The target is an S-adenosylmethionine-dependent methyltransferase from Pentapetalae.

Target sequence: MPQAYAMNGGNGPQSYAQNSSYQRGAVDVAKELIKEEIDKELDVKQLSSTSVHPFRIADFGCSTGPNTFVAMKAIREALEEKLRKEGLASEVPEFQVFFNDHISNDFNTLFASLPPERHYLAAGVPGDFHKVLLPKASLHFAHSSCTLNWLSDVPNEVTDNTSPAWNKGKIHHGGAKKELLEVYASQFAKDLESFLNARAHELVDGGLMALVIPTVPDAIRESQTTIVPEKEFEILGSCLMDLAKKGLVDELKVDMFNLPLYFPSLNEIKTLMKANEHLNVQRMEILSIPGKHEFSSNPCGIALHLRAVLEGLLEKQFGSDIMDELFELFTQKLAESSSLFNPENQDVVVLLKRKMRT

Starting minibinder sequence: MVLIIVYEDYMTIELPDGEIYTLRRGTVLWQAIKKLLDRLDAAGDDDEERERIIDQIELLVMVVEFLAYYNLFRMQQ

The two are predicted to dock like this:
């Protein structure tokens, strides 16, 4: 028998009532930018010449919802609205949405959560989005949000004790040598190029792509200041070393563990996007996210957030037995380091269009 | 009003605006919320303990929402 729990929270600055609307605001801004780009750039006359051709949309790195469903709904609605404005409302195509993520993604939860009134056909595409996953020139719209920061691989140099990029005793580039930052940045550049080339293969000529990417400001990257979440990763690594000193974790395993995450600067994104020969950058906008301060100043919330993101990787390396002690210690160290939290982190929306093939 | 329903293999979290998140049994946030729900069941008539647990559950619901919009969650399923 299912059990139900109904909750009423307080009205304090840390409460659900004060904080939930900020996350919706960021999504609403991204949706408006996507709608504007569809209105401006998508040639719906080609799409509507017969009503039998489906409009194909893919979300790369979809997870289990609801963000993927919000994004797919926004794209479908923007296309329908454009068709209506152009007098083509009777020619709305079928919509096909492809949901891509890593093969280990919980696709059962994703499909159990599909909106009942979604007005599209849904298919799962498990696979590595750094490679081609769909047929040539088969997609009209590609979307990816807050997932490109995951690196496909951590380069061997970070675990090679003869390398200047060796990351002994740390689990990420935060607080480490410049050579290590350069290795992570190089891997991100390679991964983003592979991603863009795969999408360029799959997109129709004139097809659109929307990307949402967490970034660090150029000034912060230039000054080598470590900020959230990089500082949080540094602290987590120190917790693992403390447990190793107690004999609860193998120190060699800490030395060999490196998080496959990178947060590029805005300039890195501009450079990499504009270098791609197959895609034109139509627009690039920074999202402003008010209210982030209240959430990001709560050590318990930060620790649980990062535990949700990272526990799978940590358990694979260190086993499940130490997770409670690790994150209890992490929460304590976060509380002692309250000056870490910087609201200046930025998400960037990048809007791209597939060039015409010659 | 946040509404949480616990099924055999997953739980659902319905937000005041009607959005629903699903957490599969055994995931980190599922386990964290389930432990707090079990403590809530065990707290009986202790109003101070119940309020404290509810505040913690609401913090976790904000983490679920944050992960859903920032998509870091996508690569760890």
């Amino acid at each position: 028998m299912p059990q139900a729990y109904a909750m009423n929270g307080g009205n304090g600055p840390q409460s659900y009532a004060q904080n939930s609307s900020y996350q919706r605001g960021a999504v609403d801004v991204a949706k408006e930018l996507i709608k504007e780009e569809i209105d401006k750039e998508l040639d719906v006359k080609q799409l509507s010449s017969t009503s039998v051709h489906p409009f194909r949309i893919a979300d790369f790195g979809c997870s289990t919802g609801p963000n993927t469903f919000v994004a797919m709904k926004a794209i479908r609605e923007a296309l329908e609205e454009k068709l209506r404005k152009e007098g083509l409302a009777s020619e709305v195509p079928e919509f096909q949405v492809f949901f891509n993520d890593h093969i280990s993604n919980d696709f059962n939860t994703l499909f159990a959560s599909l909106p009942p009134e979604r007005h599209y056909l849904a298919a799962g595409v498990p696979g590595d989005f750094h490679k081609v996953l769909l047929p040539k020139a088969s997609l009209h719209f590609a979307h990816s949000s807050c997932t490109l920061n995951w690196l496909s691989d951590v380069p061997n140099e970070v675990t090679d004790n003869t390398s200047p990029a060796w990351n002994k005793g740390k689990i990420h580039h935060g607080g480490a040598k410049k050579e290590l930052l350069e290795v992570y940045a190089s891997q991100f550049a390679k991964d983003l190029e592979s991603f863009l080339n795969a999408r360029a293969h799959e997109l129709v000529d004139g097809g659109l792509m929307a990307l949402v990417i967490p970034t660090v400001p150029d000034a912060i990257r230039e000054s080598q200041t470590t900020i959230v979440p990089e500082k949080e990763f540094e602290i987590l690594g120190s917790c693992l070393m403390d447990l190793a000193k107690k004999g609860l974790v193998d120190e060699l395993k800490v030395d060999m563990f490196n998080l496959p995450l990178y947060f590029p600067s805005l300039n890195e994104i501009k450079t990499l996007m504009k270098a791609n020969e197959h895609l034109n950058v139509q627009r690039m906008e920074i999202l402003s996210i008010p209210g982030k301060h209240e959430f990001s100043s709560n050590p318990c919330g930060i620790a649980l957030h990062l535990r949700a993101v990272l526990e799978g990787l940590l358990e694979k390396q260190f086993g499940s037995d130490i997770m409670d002690e690790l994150f209890e210690l992490f929460t304590q160290k976060l509380a002692e380091s309250s000056s870490l939290f910087n609201p200046e982190n930025q998400d960037v929306v990048v809007l791209l269009k597939r060039k015409m093939r010659t | 009003m946040v509404l949480i329903i616990v099924y055999e293999d997953y739980m659902t979290i319905e937000l005041p605006d009607g959005e629903i998140y699903t957490l599969r049994r055994g995931t980190v946030l599922w386990q964290a919320i389930k432990k707090l729900l079990d403590r809530l069941d065990a707290a009986g008539d202790d109003d101070e303990e119940r309020e404290r647990i509810i505040d913690q559950i609401e913090l976790l619901v904000m983490v679920v929402e944050f992960l859903a919009y920032y998509n870091l969650f996508r690569m760890q399923q």

Every structure and outcome described here comes from computational prediction, not from measurement.

Problem: Leu40 sits in the first helix of the starting binder, which cannot be placed reliably on the target. Which direction does predicted binding move with L40R?

Solution: Downward, so the start remains the running best. This design has no dependable pose either, which leaves no contacts to explain the drop.

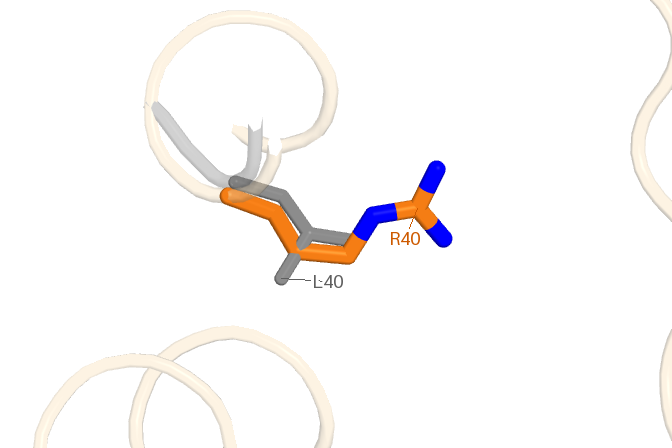
L40R, with the old binder overlaid on the new pose, the old side chain gray and the new one orange; target residues, blue in close-ups, are too distant to appear. In every panel, a dashed line is a polar contact in that particular model; the text follows the consensus of the predictions, so the two can differ.

Problem: Binder Arg74 lies in a loop near the C-terminus, with no contacts that can be trusted. How does R74G compare with the running best in predicted affinity?

Solution: It outperforms it, and the edit is kept. The binder now has a credible pose, with Gly74 grazing target Gly61, Ser63, Asp101 and Thr147. Removing a long, charged side chain probably lets the loop settle into a tight space.

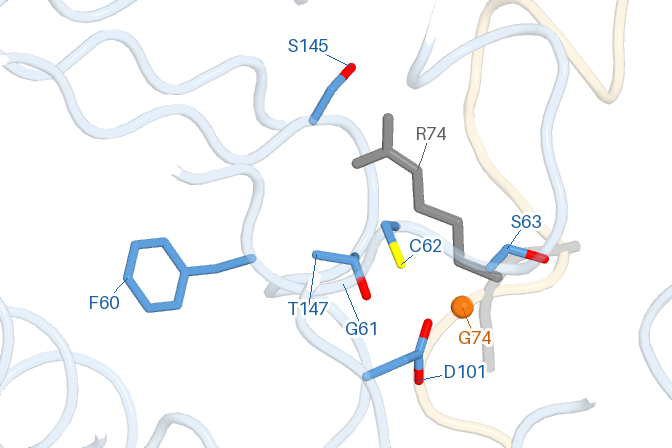
R74G, shown with target Gly61, Ser63, Asp101 and Thr147.

Problem: Ile4, in the binder's first strand, pairs backbone to backbone with target Tyr5. Asp41, in its first helix, hydrogen bonds to target Gln3 and Tyr5 and rests against the latter. How does I4L+D41T change predicted affinity?

Solution: It leaves it about unchanged, and neither edit is kept. Leu4 preserves the pairing, which needs no particular side chain. Thr41 loses the hydrogen bonds, though new contacts elsewhere, including binder Leu40 against target Met7, may compensate.

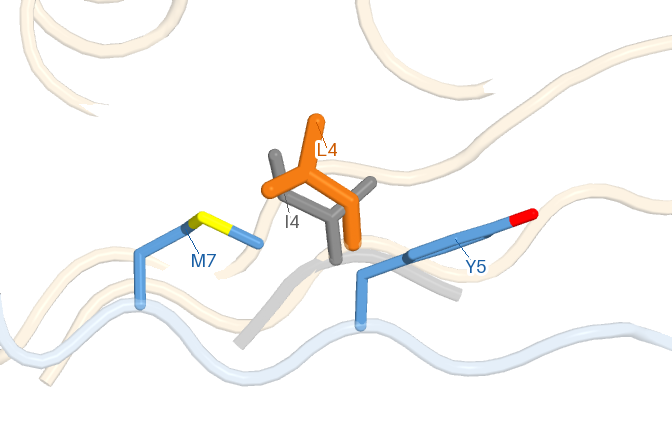
I4L, shown with target Tyr5 and Met7.

Problem: Asn71, in the binder's C-terminal loop, hydrogen bonds to the backbone of target Gly61 and Ser145. Does N71T gain or lose affinity compared with the running best?

Solution: It is predicted to lose affinity and is set aside. The binder's placement becomes uncertain again. Threonine is shorter and lacks the amide, so it probably cannot bridge those two stretches of target backbone.

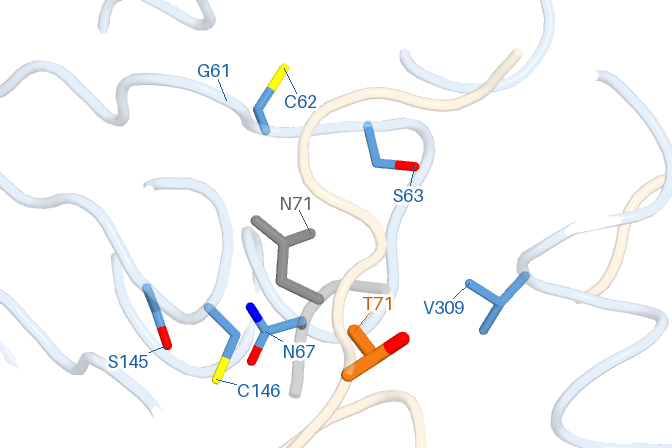
N71T, shown with target Gly61, Ser63 and Ser145.

Problem: Glu58, in the binder's second helix, hydrogen bonds to the backbone of target Gly9 and Tyr16 and leans on that tyrosine. Is E58F predicted to strengthen or weaken binding?

Solution: It is predicted to strengthen it greatly, and this design becomes the running best. Phe58 lies against target Met7, Asn8, Gly9 and Tyr16, while binder Glu65 and Gly74 gain hydrogen bonds to target Tyr16 and Ser63, respectively. An aromatic ring likely suits this site better than a carboxylate, which is costly to take out of water.

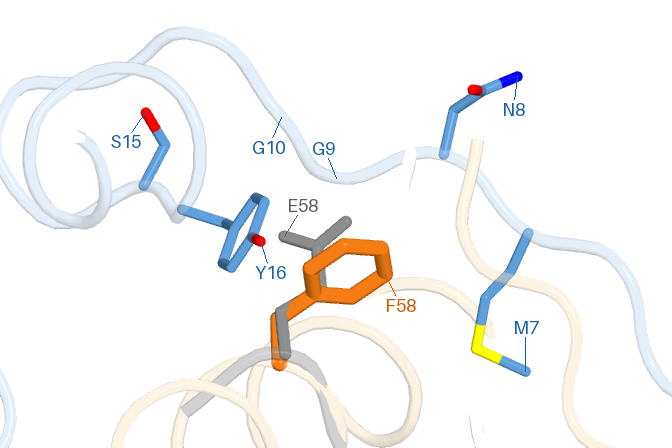
E58F, shown with target Met7, Asn8, Gly9 and Tyr16.

Problem: Tyr69, late in the binder's second helix, nestles against target Gln23, Ala26, Val27 and Asp347, hydrogen bonding to the last. Should you prioritize Y69H when choosing which binders to make?

Solution: No, predicted binding falls, so tyrosine stays. His69 keeps target Val27 and picks up Val70 but gives up the other partners. The smaller ring probably cannot both fill this site and reach target Asp347.

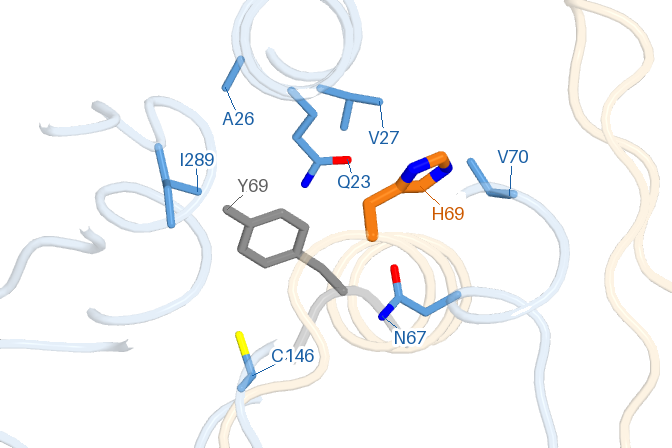
Y69H, shown with target Gln23, Ala26, Val27 and Val70.

Problem: Arg24, in the binder's third strand, only brushes target Thr109. Which way does predicted binding move with R24K?

Solution: It stays essentially flat, and arginine is retained. Lys24 makes glancing contact with target Asp106. Both side chains are long and positive, which may be all this lightly engaged position needs.

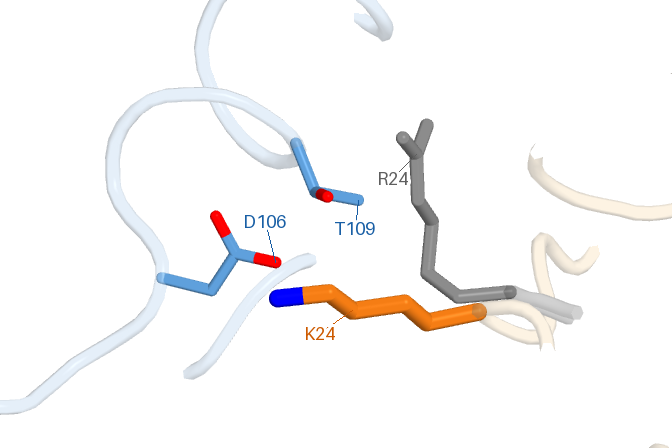
R24K, shown with target Asp106 and Thr109.

Problem: Ile57, in the binder's second helix, rests on target Met7. How does I57V compare with the running best in modelled affinity?

Solution: It matches it closely and is not carried forward. Val57 still reaches target Met7, suggesting that isoleucine's extra carbon adds little.

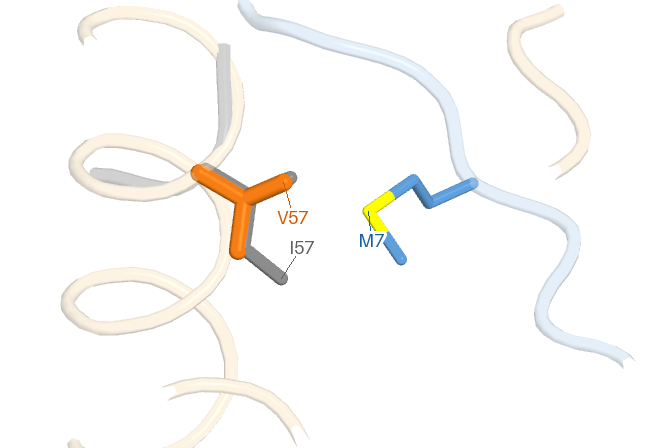
I57V, shown with target Met7.

Problem: Phe73, in the binder's C-terminal loop, skims target Ser63, Thr64 and Gly65. How does F73L change affinity for the target?

Solution: It is expected to raise it, and the edit joins the running best. Leu73 lightly touches the same target residues plus Pro66, which binder Glu19 now contacts too. A smaller side chain may fit more easily beside this target loop, but such faint contacts do not settle the reason.

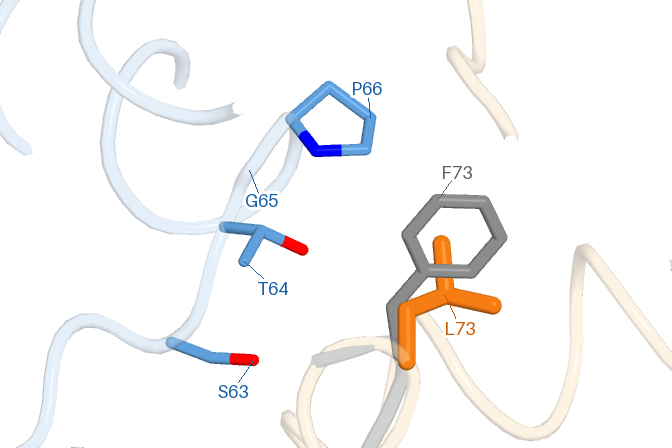
F73L, shown with target Ser63, Thr64, Gly65 and Pro66.

Problem: Gln31, in the binder's first helix, has no lasting target contact, while Leu60, in its second, sits against target Leu304. Does Q31R+L60F gain or lose affinity relative to the running best?

Solution: It gains predicted affinity, and both edits are kept. Arg31 forms a salt bridge with target Glu311, although it also approaches the like charge of target Arg307. Phe60 stays on target Leu304, and binder Val63 gains contact with target Gly301 and Leu304. Either the charge pair or the added packing could be responsible, since the edits arrive together.

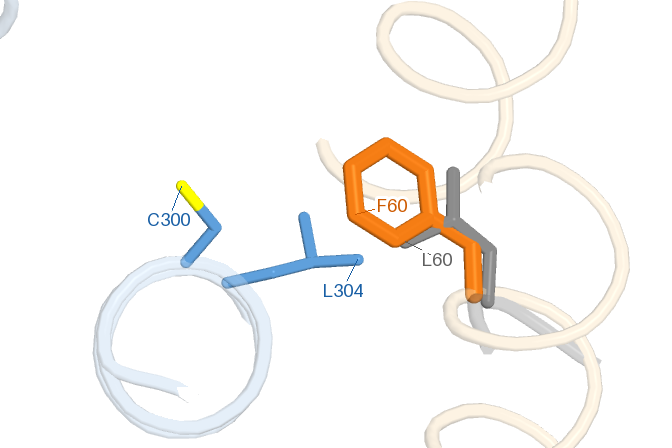
L60F, shown with target Cys300 and Leu304.

Problem: Glu65, in the binder's second helix, lies against target Tyr16 and hydrogen bonds to it. Is E65M predicted to strengthen or weaken binding?

Solution: It is predicted to weaken it, so glutamate remains. Met65 touches target Ser20 instead, and the binder's tail loses contact with target Val309 and Gly312. Methionine's inability to replace the hydrogen bond is a plausible cause.

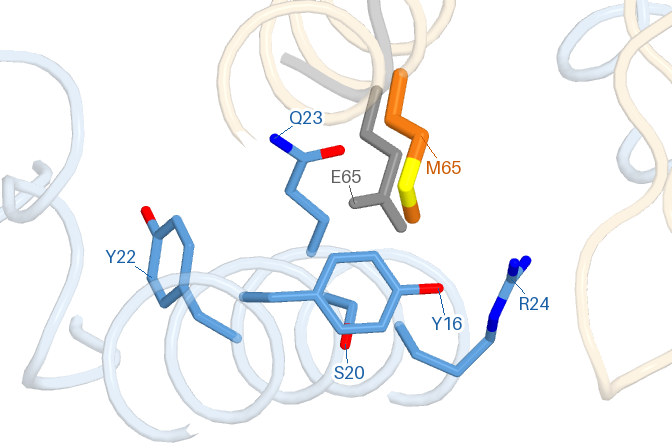
E65M, shown with target Tyr16, Ser20 and Arg24.

Problem: Val63, in the binder's second helix, is surrounded by target Phe295, Gly301, Leu304 and His305. Does V63M deserve priority among binders to make?

Solution: No, computed binding falls, and valine stays. Met63 meets the same partners, while binder Met62 and Gln77 lose touch with target Glu294 and Gly312, respectively. The longer side chain may crowd a space that valine already fills.

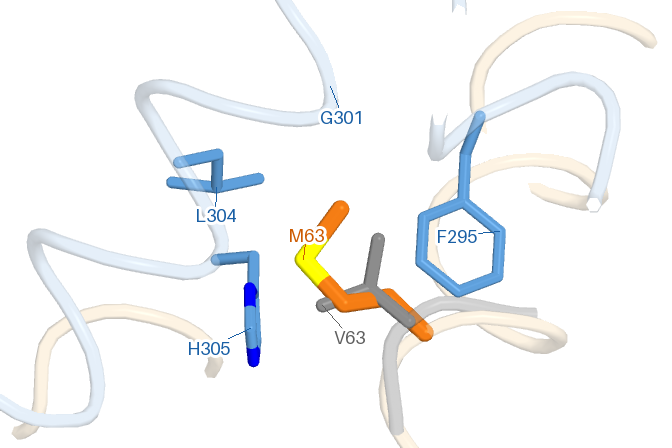
V63M, shown with target Phe295, Gly301, Leu304 and His305.

Problem: Phe60, in the binder's second helix, presses against target Leu304. In which direction does F60A move predicted binding?

Solution: Neither; it stays about level, and the running best keeps phenylalanine. Ala60 scarcely reaches target Leu304, so a large side chain seems dispensable here. This hints that Arg31 matters more in Q31R+L60F, although Q31R is not tested alone.

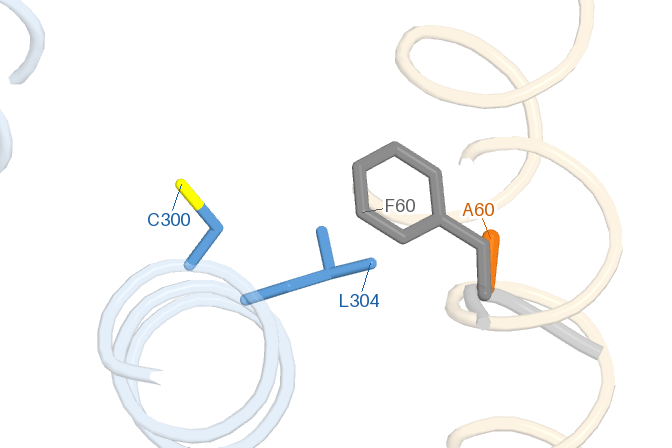
F60A, shown with target Cys300 and Leu304.

Problem: Leu67, in the binder's second helix, contacts target His305. Does L67F gain or lose affinity against the running best?

Solution: It loses predicted affinity and is dropped. Phe67 reaches target Ala308 as well as His305, but other contacts rearrange: some form, while binder Glu19 loses its packing against target Pro66, and binder Glu65 against target Tyr16. The bulkier ring may nudge the binder out of its better fit.

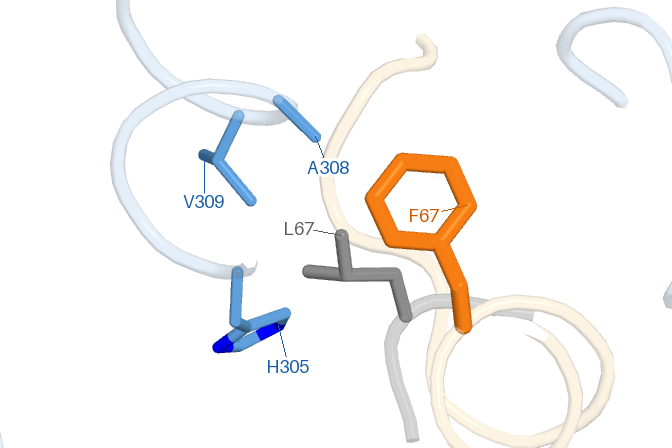
L67F, shown with target His305, Ala308 and Val309.

The best design overall carries Q31R+E58F+L60F+F73L+R74G. It has a confidently modelled interface and ranks far above the start in predicted binding.

Its sequence: MVLIIVYEDYMTIELPDGEIYTLRRGTVLWRAIKKLLDRLDAAGDDDEERERIIDQIFLFVMVVEFLAYYNLLGMQQ

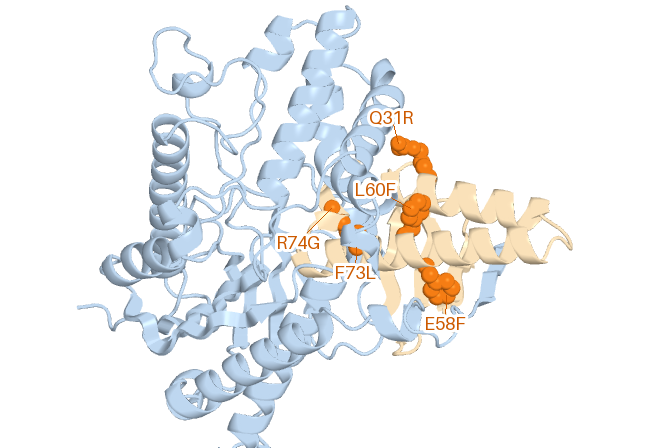
The whole final complex, with the target pale blue, the binder pale orange and side chains that differ from the start as orange spheres.

The predictions favor a binder whose first strand pairs with the backbone of target Gln3, Tyr5 and Met7, and whose second helix supplies much of the packing. On that helix they prefer phenylalanine at 58 beside target Met7 and Tyr16, glutamate at 65 to hydrogen bond with target Tyr16, tyrosine at 69 to reach target Asp347, and modest aliphatic side chains at 63 and 67 against target His305.

In the binder's C-terminal loop, they favor asparagine at 71 to hold the target backbone, leucine at 73 and glycine at 74. Arginine at binder position 31, opposite target Glu311, may also help. Binder positions 24 and 57 tolerate conservative edits, and 60 tolerates alanine.

The predictions argue against extra bulk at binder positions 63, 67, 73 and 74, and against giving up the hydrogen bonds made at 65, 69 and 71.